Changing a nanobody's interface with a PCRF domain-containing protein

The target, a PCRF domain-containing protein from Alphaproteobacteria (possibly a single domain of it), had this sequence: MSNFMHKLAEGLRAREQYLEDHSAHPVFENKDENAFALEYEALKDELRAFSDLVKKLADRGEAFDETFERKIESEHEQLSVRIEAWAKELEKK

The starting nanobody had this sequence: QVQLQESGGGLVQAGGSLRLSCAASGRTLSDYDMGWFRQAPGKEREFVATVTRIGGRTVYADFVKGRFTLSRDNAKNMVYLQMNSLKPEDTAVYYCGAVGPSGNIVFLSSYEYWGQGTQVTVSS

Predicted structure:
Amino acid sequence: MSNFMHKLAEGLRAREQYLEDHSAHPVFENKDENAFALEYEALKDELRAFSDLVKKLADRGEAFDETFERKIESEHEQLSVRIEAWAKELEKK
Amino acid sequence: QVQLQESGGGLVQAGGSLRLSCAASGRTLSDYDMGWFRQAPGKEREFVATVTRIGGRTVYADFVKGRFTLSRDNAKNMVYLQMNSLKPEDTAVYYCGAVGPSGNIVFLSSYEYWGQGTQVTVSS
């Protein structure tokens, strides 16, 4: 129900799709280990962990104070910055 | 503001084991993803392993999977790299590094803080 929780879930879904959209990049055709592939898997794991956290919070109910909501938004932004930085470097290849 | 100090390096026979430690001061490690890199003579510093601040998940380079185990102890402000089944090709200076939450954990350029390094030498 919470507007905060709905927006957060939408943002996570968009980030998951954005990350997956880059998985078609030719760098991933190289079966040998490379930094982009390792980071891609780490980013997927971080998104999954964050999504699991969001699910736990939703299961507890909706009453979060403003301080907690800001902390969650900050964590989501930090992960988003990391994903965008990875994508930006990948696009240079 | 974070100062990192590695220890536990040394000379070991092939097949042997070493445990590297990375002690942090100045700030708590709970705010950082922590990693180990290594540099052999004439080579670039290369990724070995990282442990994330959220969830304590570990990422390993393929050349060390199954042989090295990375763990963190936030209460002691320590990170440990257990190195088993060592090979002469593992000979290198090993560096502990820290990256903030917005940095990529495999990319060398994302790491903001580094220790001075500890030498690991594996004899045949």

The site lay on two helical stretches of the target. One ran from Asn34 to Ala49, mixing nonpolar residues such as Phe36 and Leu38 with the acidic Glu39, Asp45 and Glu46. The other ran from Glu75 to Glu89 and included Gln78, Arg82 and Trp86. The nanobody met them with its CDR2 and CDR3 loops and framework Phe47. Numbering is sequential along each chain, with no antibody scheme, and all changes were in the nanobody. Every structure and effect described here was computed, and none was measured.

The first variant, S102F/G103R/F107L, altered CDR3, where Ser102 rested on target Val81, Gly103 grazed target Arg82, and Phe107 lay against target Ala35 and Phe36. Predicted binding was far weaker than for the starting design, and no reliable complex emerged. Added bulk, an arginine beside a target arginine, or the loss of the ring at 107 could each have contributed.

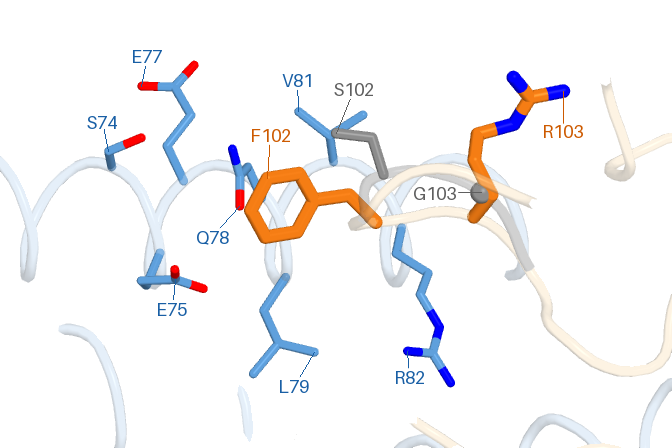
S102F/G103R laid onto the earlier pose near target Gln78, Val81 and Arg82, with old side chains gray, new ones orange and target residues blue. Throughout, dashed lines are the polar contacts of just the one model drawn; only those that persist from model to model count as bonds in the text.

F107T alone replaced the ring that touched target Ala35 and Phe36. It was computed to be highly unfavorable, leaving the nanobody without a dependable pose. Threonine is short and partly polar, and probably could not cover this nonpolar patch as phenylalanine did.

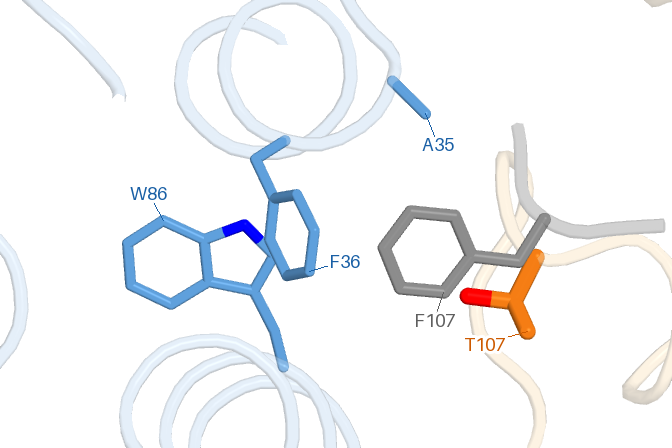
F107T laid onto the earlier pose beside target Ala35, Phe36 and Trp86.

R53Y/I105H involved both loops. In CDR2, Arg53 formed a salt bridge with target Glu75 and a hydrogen bond with target Gln78. In CDR3, Ile105 touched target Ala42 and hydrogen-bonded through its backbone to target Glu39. The pair was expected to reduce affinity greatly. No binding mode was well defined, perhaps because tyrosine lacks the charge for a salt bridge, or because histidine is more polar than isoleucine.

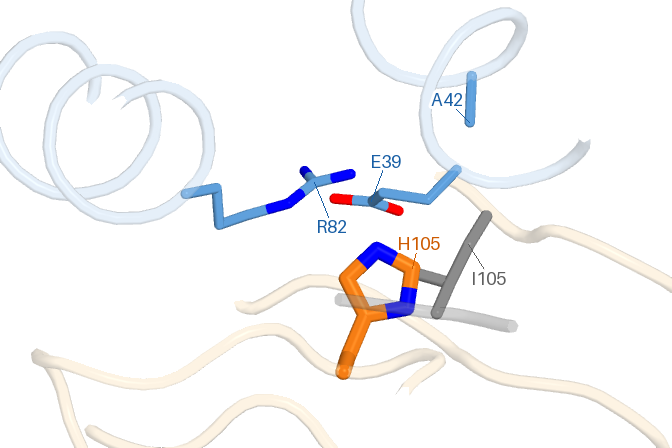
I105H with target Glu39, Ala42 and Arg82.

P101G removed a CDR3 proline that sat against target Gln78. The change was predicted to be deleterious, and the nanobody's placement became uncertain. Proline restrains a backbone whereas glycine frees it, so the loop may have lost both a contact and some of its shape.

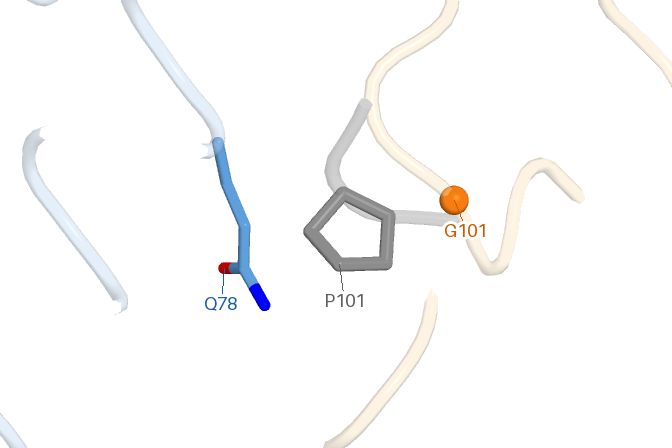
P101G laid onto the earlier pose next to target Gln78.

T52S/V59I changed CDR2, where Thr52 brushed target Glu46 and Val59 contacted target Ala42. Predicted binding was about the same, and the starting design was retained. Both new residues kept those contacts, while nanobody Phe107 gained target Glu89 and nanobody Arg57 lost its packing against target Asp45. Each substitution preserved the side chain's character, which may explain the tolerance.

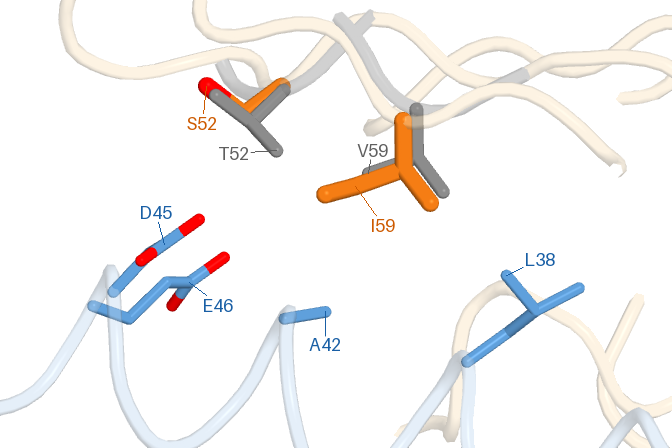
T52S/V59I with target Leu38, Ala42, Asp45 and Glu46.

V59T/P101E put polar groups in place of the valine against target Ala42 and the proline against target Gln78. The modelled interface deteriorated sharply, to the point that no pose could be trusted. Losing the proline had already been unfavorable, but a hydroxyl at a nonpolar contact might also have mattered.

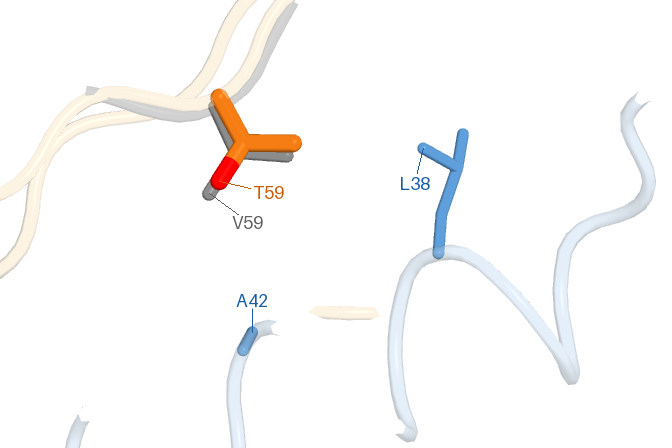
V59T laid onto the earlier pose near target Leu38 and Ala42.

N104E replaced a CDR3 asparagine that leaned on target Glu39. This was expected to reduce affinity severely. Although no credible complex was available to inspect, repulsion between the new carboxylate and target Glu39 was a likely cause.

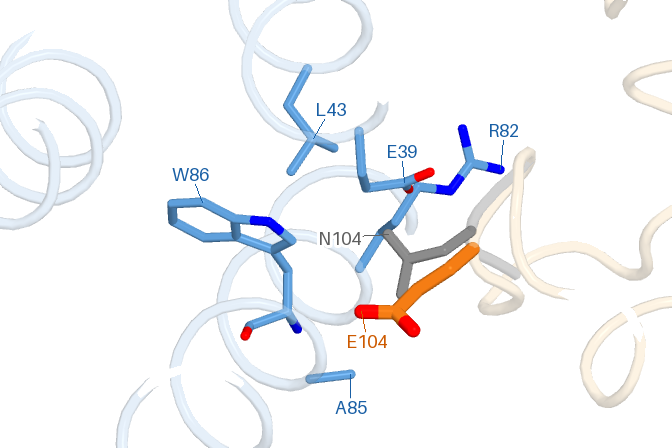
N104E among target Glu39, Leu43, Arg82, Ala85 and Trp86.

R53V/I54Q/I105W changed the arginine bound to target Glu75 and Gln78, the isoleucine skimming target Glu46 and Glu75, and the isoleucine at target Glu39 and Ala42. Predicted binding was much weaker, with no settled orientation. Valine could not preserve the salt bridge and tryptophan may have been too large, but their effects could not be separated.

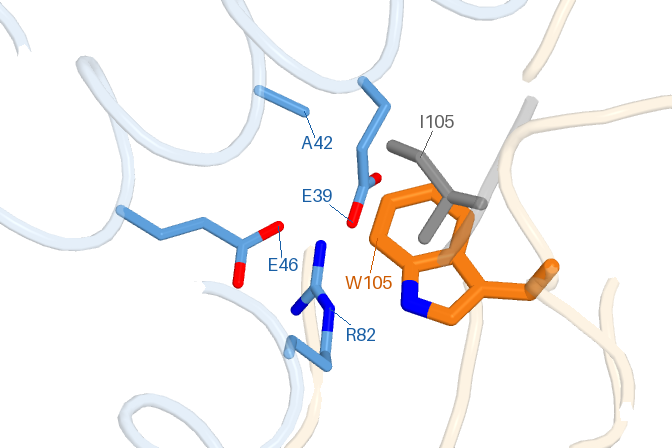
I105W with target Glu39, Ala42, Glu46 and Arg82.

In T52Y/P101T, the original threonine lay at the edge of target Glu46 and the proline against target Gln78. The combination was computed to be very unfavorable and gave no trustworthy pose. Tyrosine may have crowded a position that had accepted serine, and the proline's restraint was again missing.

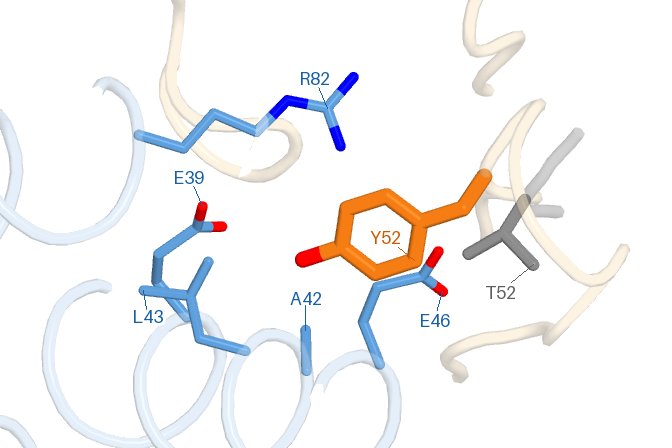
T52Y near target Glu39, Ala42, Leu43, Glu46 and Arg82.

N104L returned to the asparagine beside target Glu39. It was predicted to be beneficial, and this variant became the best design so far. Leu104 kept that contact and also reached target Arg82, Ala85 and Trp86, spanning the two helices. Nanobody Val59 gained target Leu38, and nanobody Phe107 gained target Glu39. Leucine probably suited the nonpolar surface offered by the alanine, the indole ring and the carbon chains of the charged residues, without bringing glutamate's charge.

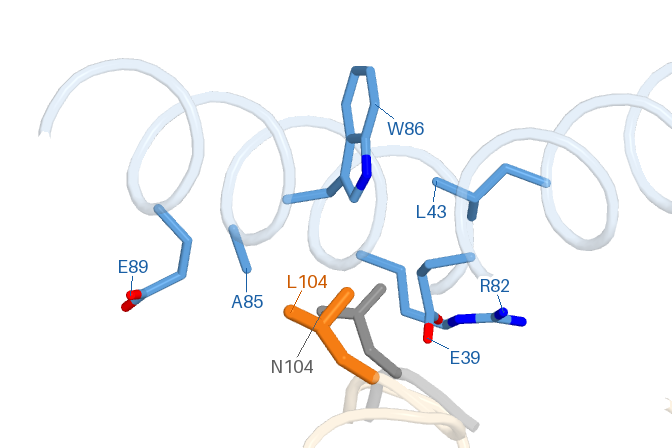
N104L among target Glu39, Arg82, Ala85 and Trp86.

M34V/S102G was added to the Leu104 design. Met34, in CDR1, had no persistent target contact, while Ser102 rested on target Val81. The modelled interface improved, and both changes were carried forward. Val34 also stayed off the target, and Gly102 only skimmed target Gln78, Val81, Arg82 and Ala85. Nanobody Ile105 gained packing against target Arg82, as nanobody Gly103 lost a backbone hydrogen bond to it. Glycine may have let the loop settle differently, although an indirect effect of Val34 was also possible.

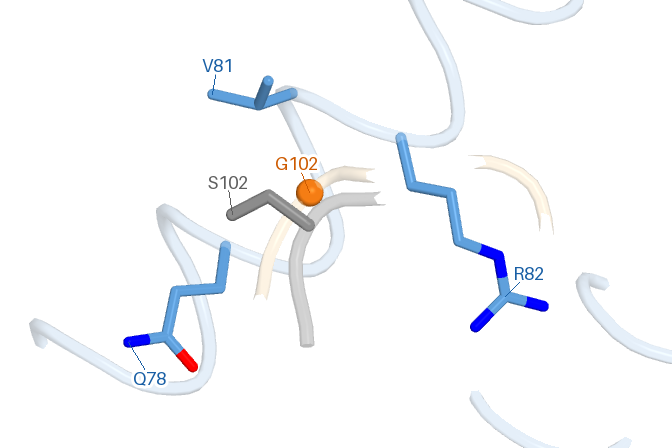
S102G beside target Gln78, Val81 and Arg82.

I54L changed a CDR2 residue that now lay against target Glu75. It was predicted to be neutral and was not kept. Leucine made the same contact, suggesting that side-chain branching mattered little here.

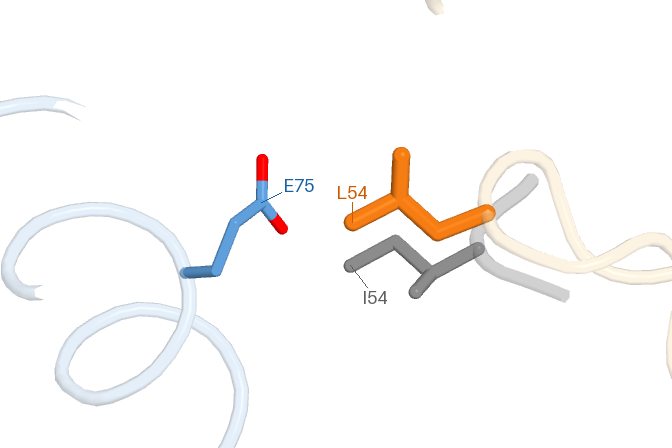
I54L next to target Glu75.

R53K replaced an arginine that, in the best design so far, hydrogen-bonded to target Gln78. Predicted binding was weaker. Lys53 kept that bond and formed a salt bridge with target Glu75, while nanobody Thr52 and Ile54 gained packing against target Glu46 and Phe50, respectively. However, nanobody Asp33 came close to the like-charged target Glu46, and packing was lost between nanobody Pro101 and target Gln78 and between nanobody Val106 and target Glu39. These costs apparently outweighed the new salt bridge.

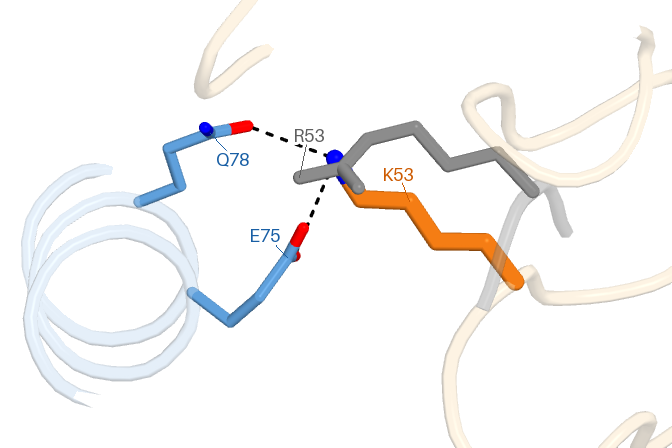
R53K with target Glu75 and Gln78.

V59R/V106W/F107I altered residues along the first helical stretch. Val59 touched target Leu38, and Phe107 touched target Ala35, Phe36 and Glu39. Val106 lay against target Ala35, Leu38 and Glu39, with a backbone hydrogen bond to the last. The variant was predicted to be strongly deleterious and had no convincing pose. Larger residues may not have fitted where the valines sat, and the ring at 107 was gone as well.

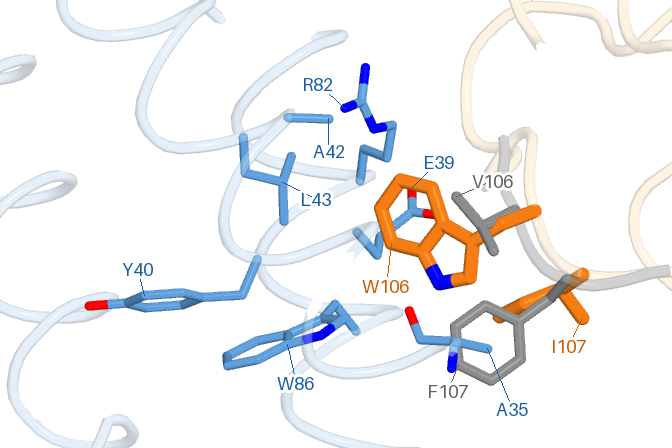
V106W/F107I laid onto the earlier pose near target Ala35, Glu39, Ala42 and Trp86.

L104E/V106R introduced charges in place of the leucine spanning the helices and the valine at target Ala35, Leu38 and Glu39. Predicted binding was far weaker, and the complex was poorly defined. Glutamate at 104 had been very unfavorable by itself, so the arginine's share was unknown.

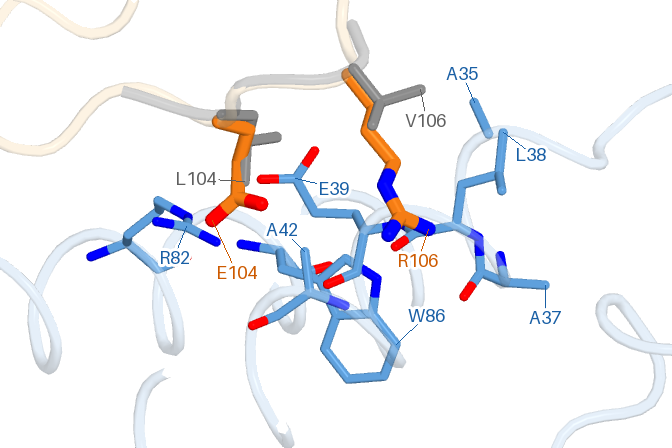
L104E/V106R laid onto the earlier pose among target Ala35, Leu38, Glu39, Arg82 and Trp86.

D33S/R53K/I54K changed a CDR1 aspartate with no lasting target contact, the arginine bonded to target Gln78, and the isoleucine against target Glu75. It was expected to enhance affinity and became the best design so far. Lys53 formed a salt bridge with target Glu75, whereas Ser33 and Lys54 made no consistent contact. Since R53K alone had been unfavorable, the accompanying changes evidently mattered. Ser33 may have relieved the repulsion from target Glu46 seen in that variant, and Lys54 added positive charge near an acidic surface, but neither was tested alone.

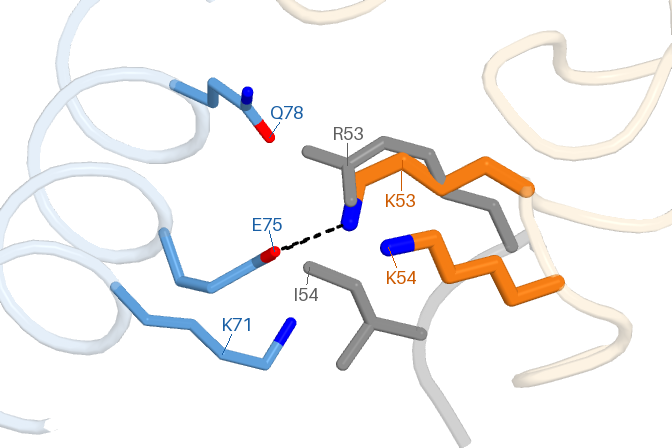
R53K/I54K near target Lys71, Glu75 and Gln78.

L104P/F107L replaced the leucine against target Glu39, Arg82, Ala85 and Trp86 and the phenylalanine against target Ala35, Phe36, Glu39 and Glu89. The modelled interface deteriorated greatly, and no reliable arrangement was found. Both replacements were nonpolar, suggesting that reach, shape or backbone geometry mattered as well as hydrophobicity.

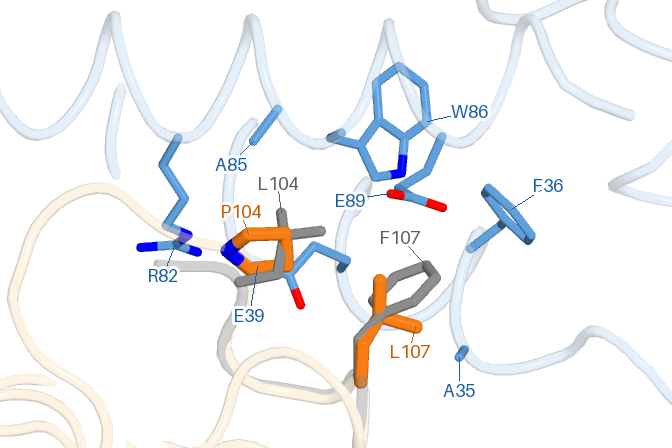
L104P/F107L laid onto the earlier pose with target Phe36, Glu39, Arg82, Trp86 and Glu89.

T52S/T58I/G100R changed the threonine grazing target Glu46, along with a CDR2 threonine and a CDR3 glycine that made no sustained target contact. It was predicted to be neutral and was not adopted. Ser52 and nanobody Arg57 now packed against target Glu46, but Ile58 and Arg100 stayed off the target. The added contacts brought no evident gain.

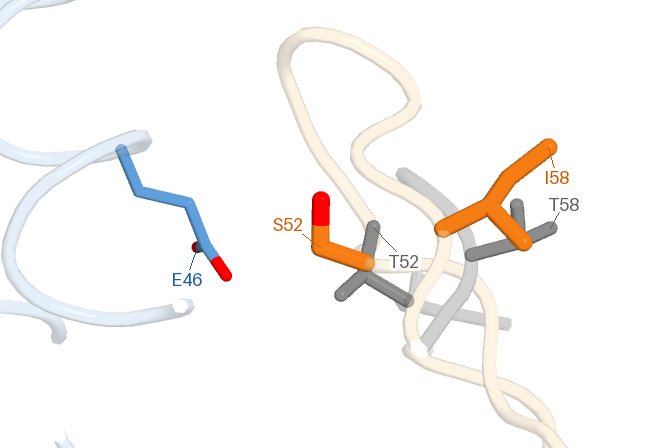
T52S/T58I with target Glu46.

The best design overall carried D33S/M34V/R53K/I54K/S102G/N104L. Its predicted binding was far stronger than that of the starting design, although confidence in the modelled interface was only moderate.

Its sequence was: QVQLQESGGGLVQAGGSLRLSCAASGRTLSDYSVGWFRQAPGKEREFVATVTKKGGRTVYADFVKGRFTLSRDNAKNMVYLQMNSLKPEDTAVYYCGAVGPGGLIVFLSSYEYWGQGTQVTVSS

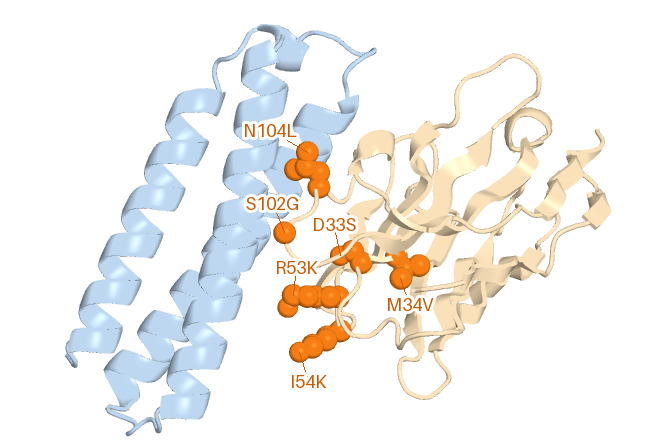
The final complex, with the target pale blue, the nanobody pale orange and the side chains that differ from the start as orange spheres.

Against this target, the predictions favored a nonpolar CDR3 segment across the two helices. The clearest cases were leucine at nanobody position 104, reaching target Glu39, Arg82, Ala85 and Trp86, and phenylalanine at 107, covering target Ala35 and Phe36. Between them, Ile105 and Val106 supplied packing and backbone hydrogen bonds to target Glu39, although neither was changed alone. Nanobody Pro101 was preferred against target Gln78, with a small residue at 102. Nanobody Phe47 and Val59 covered target Leu38, and Arg57 lay against target Asp45. Near target Glu75, the predictions favored a basic residue at nanobody position 53, with lysine beneficial only alongside Ser33 and Lys54. They argued against glutamate at 104, giving up the proline at 101 or the ring at 107, and, less certainly, bulky replacements at 52, 102, 105 and 106.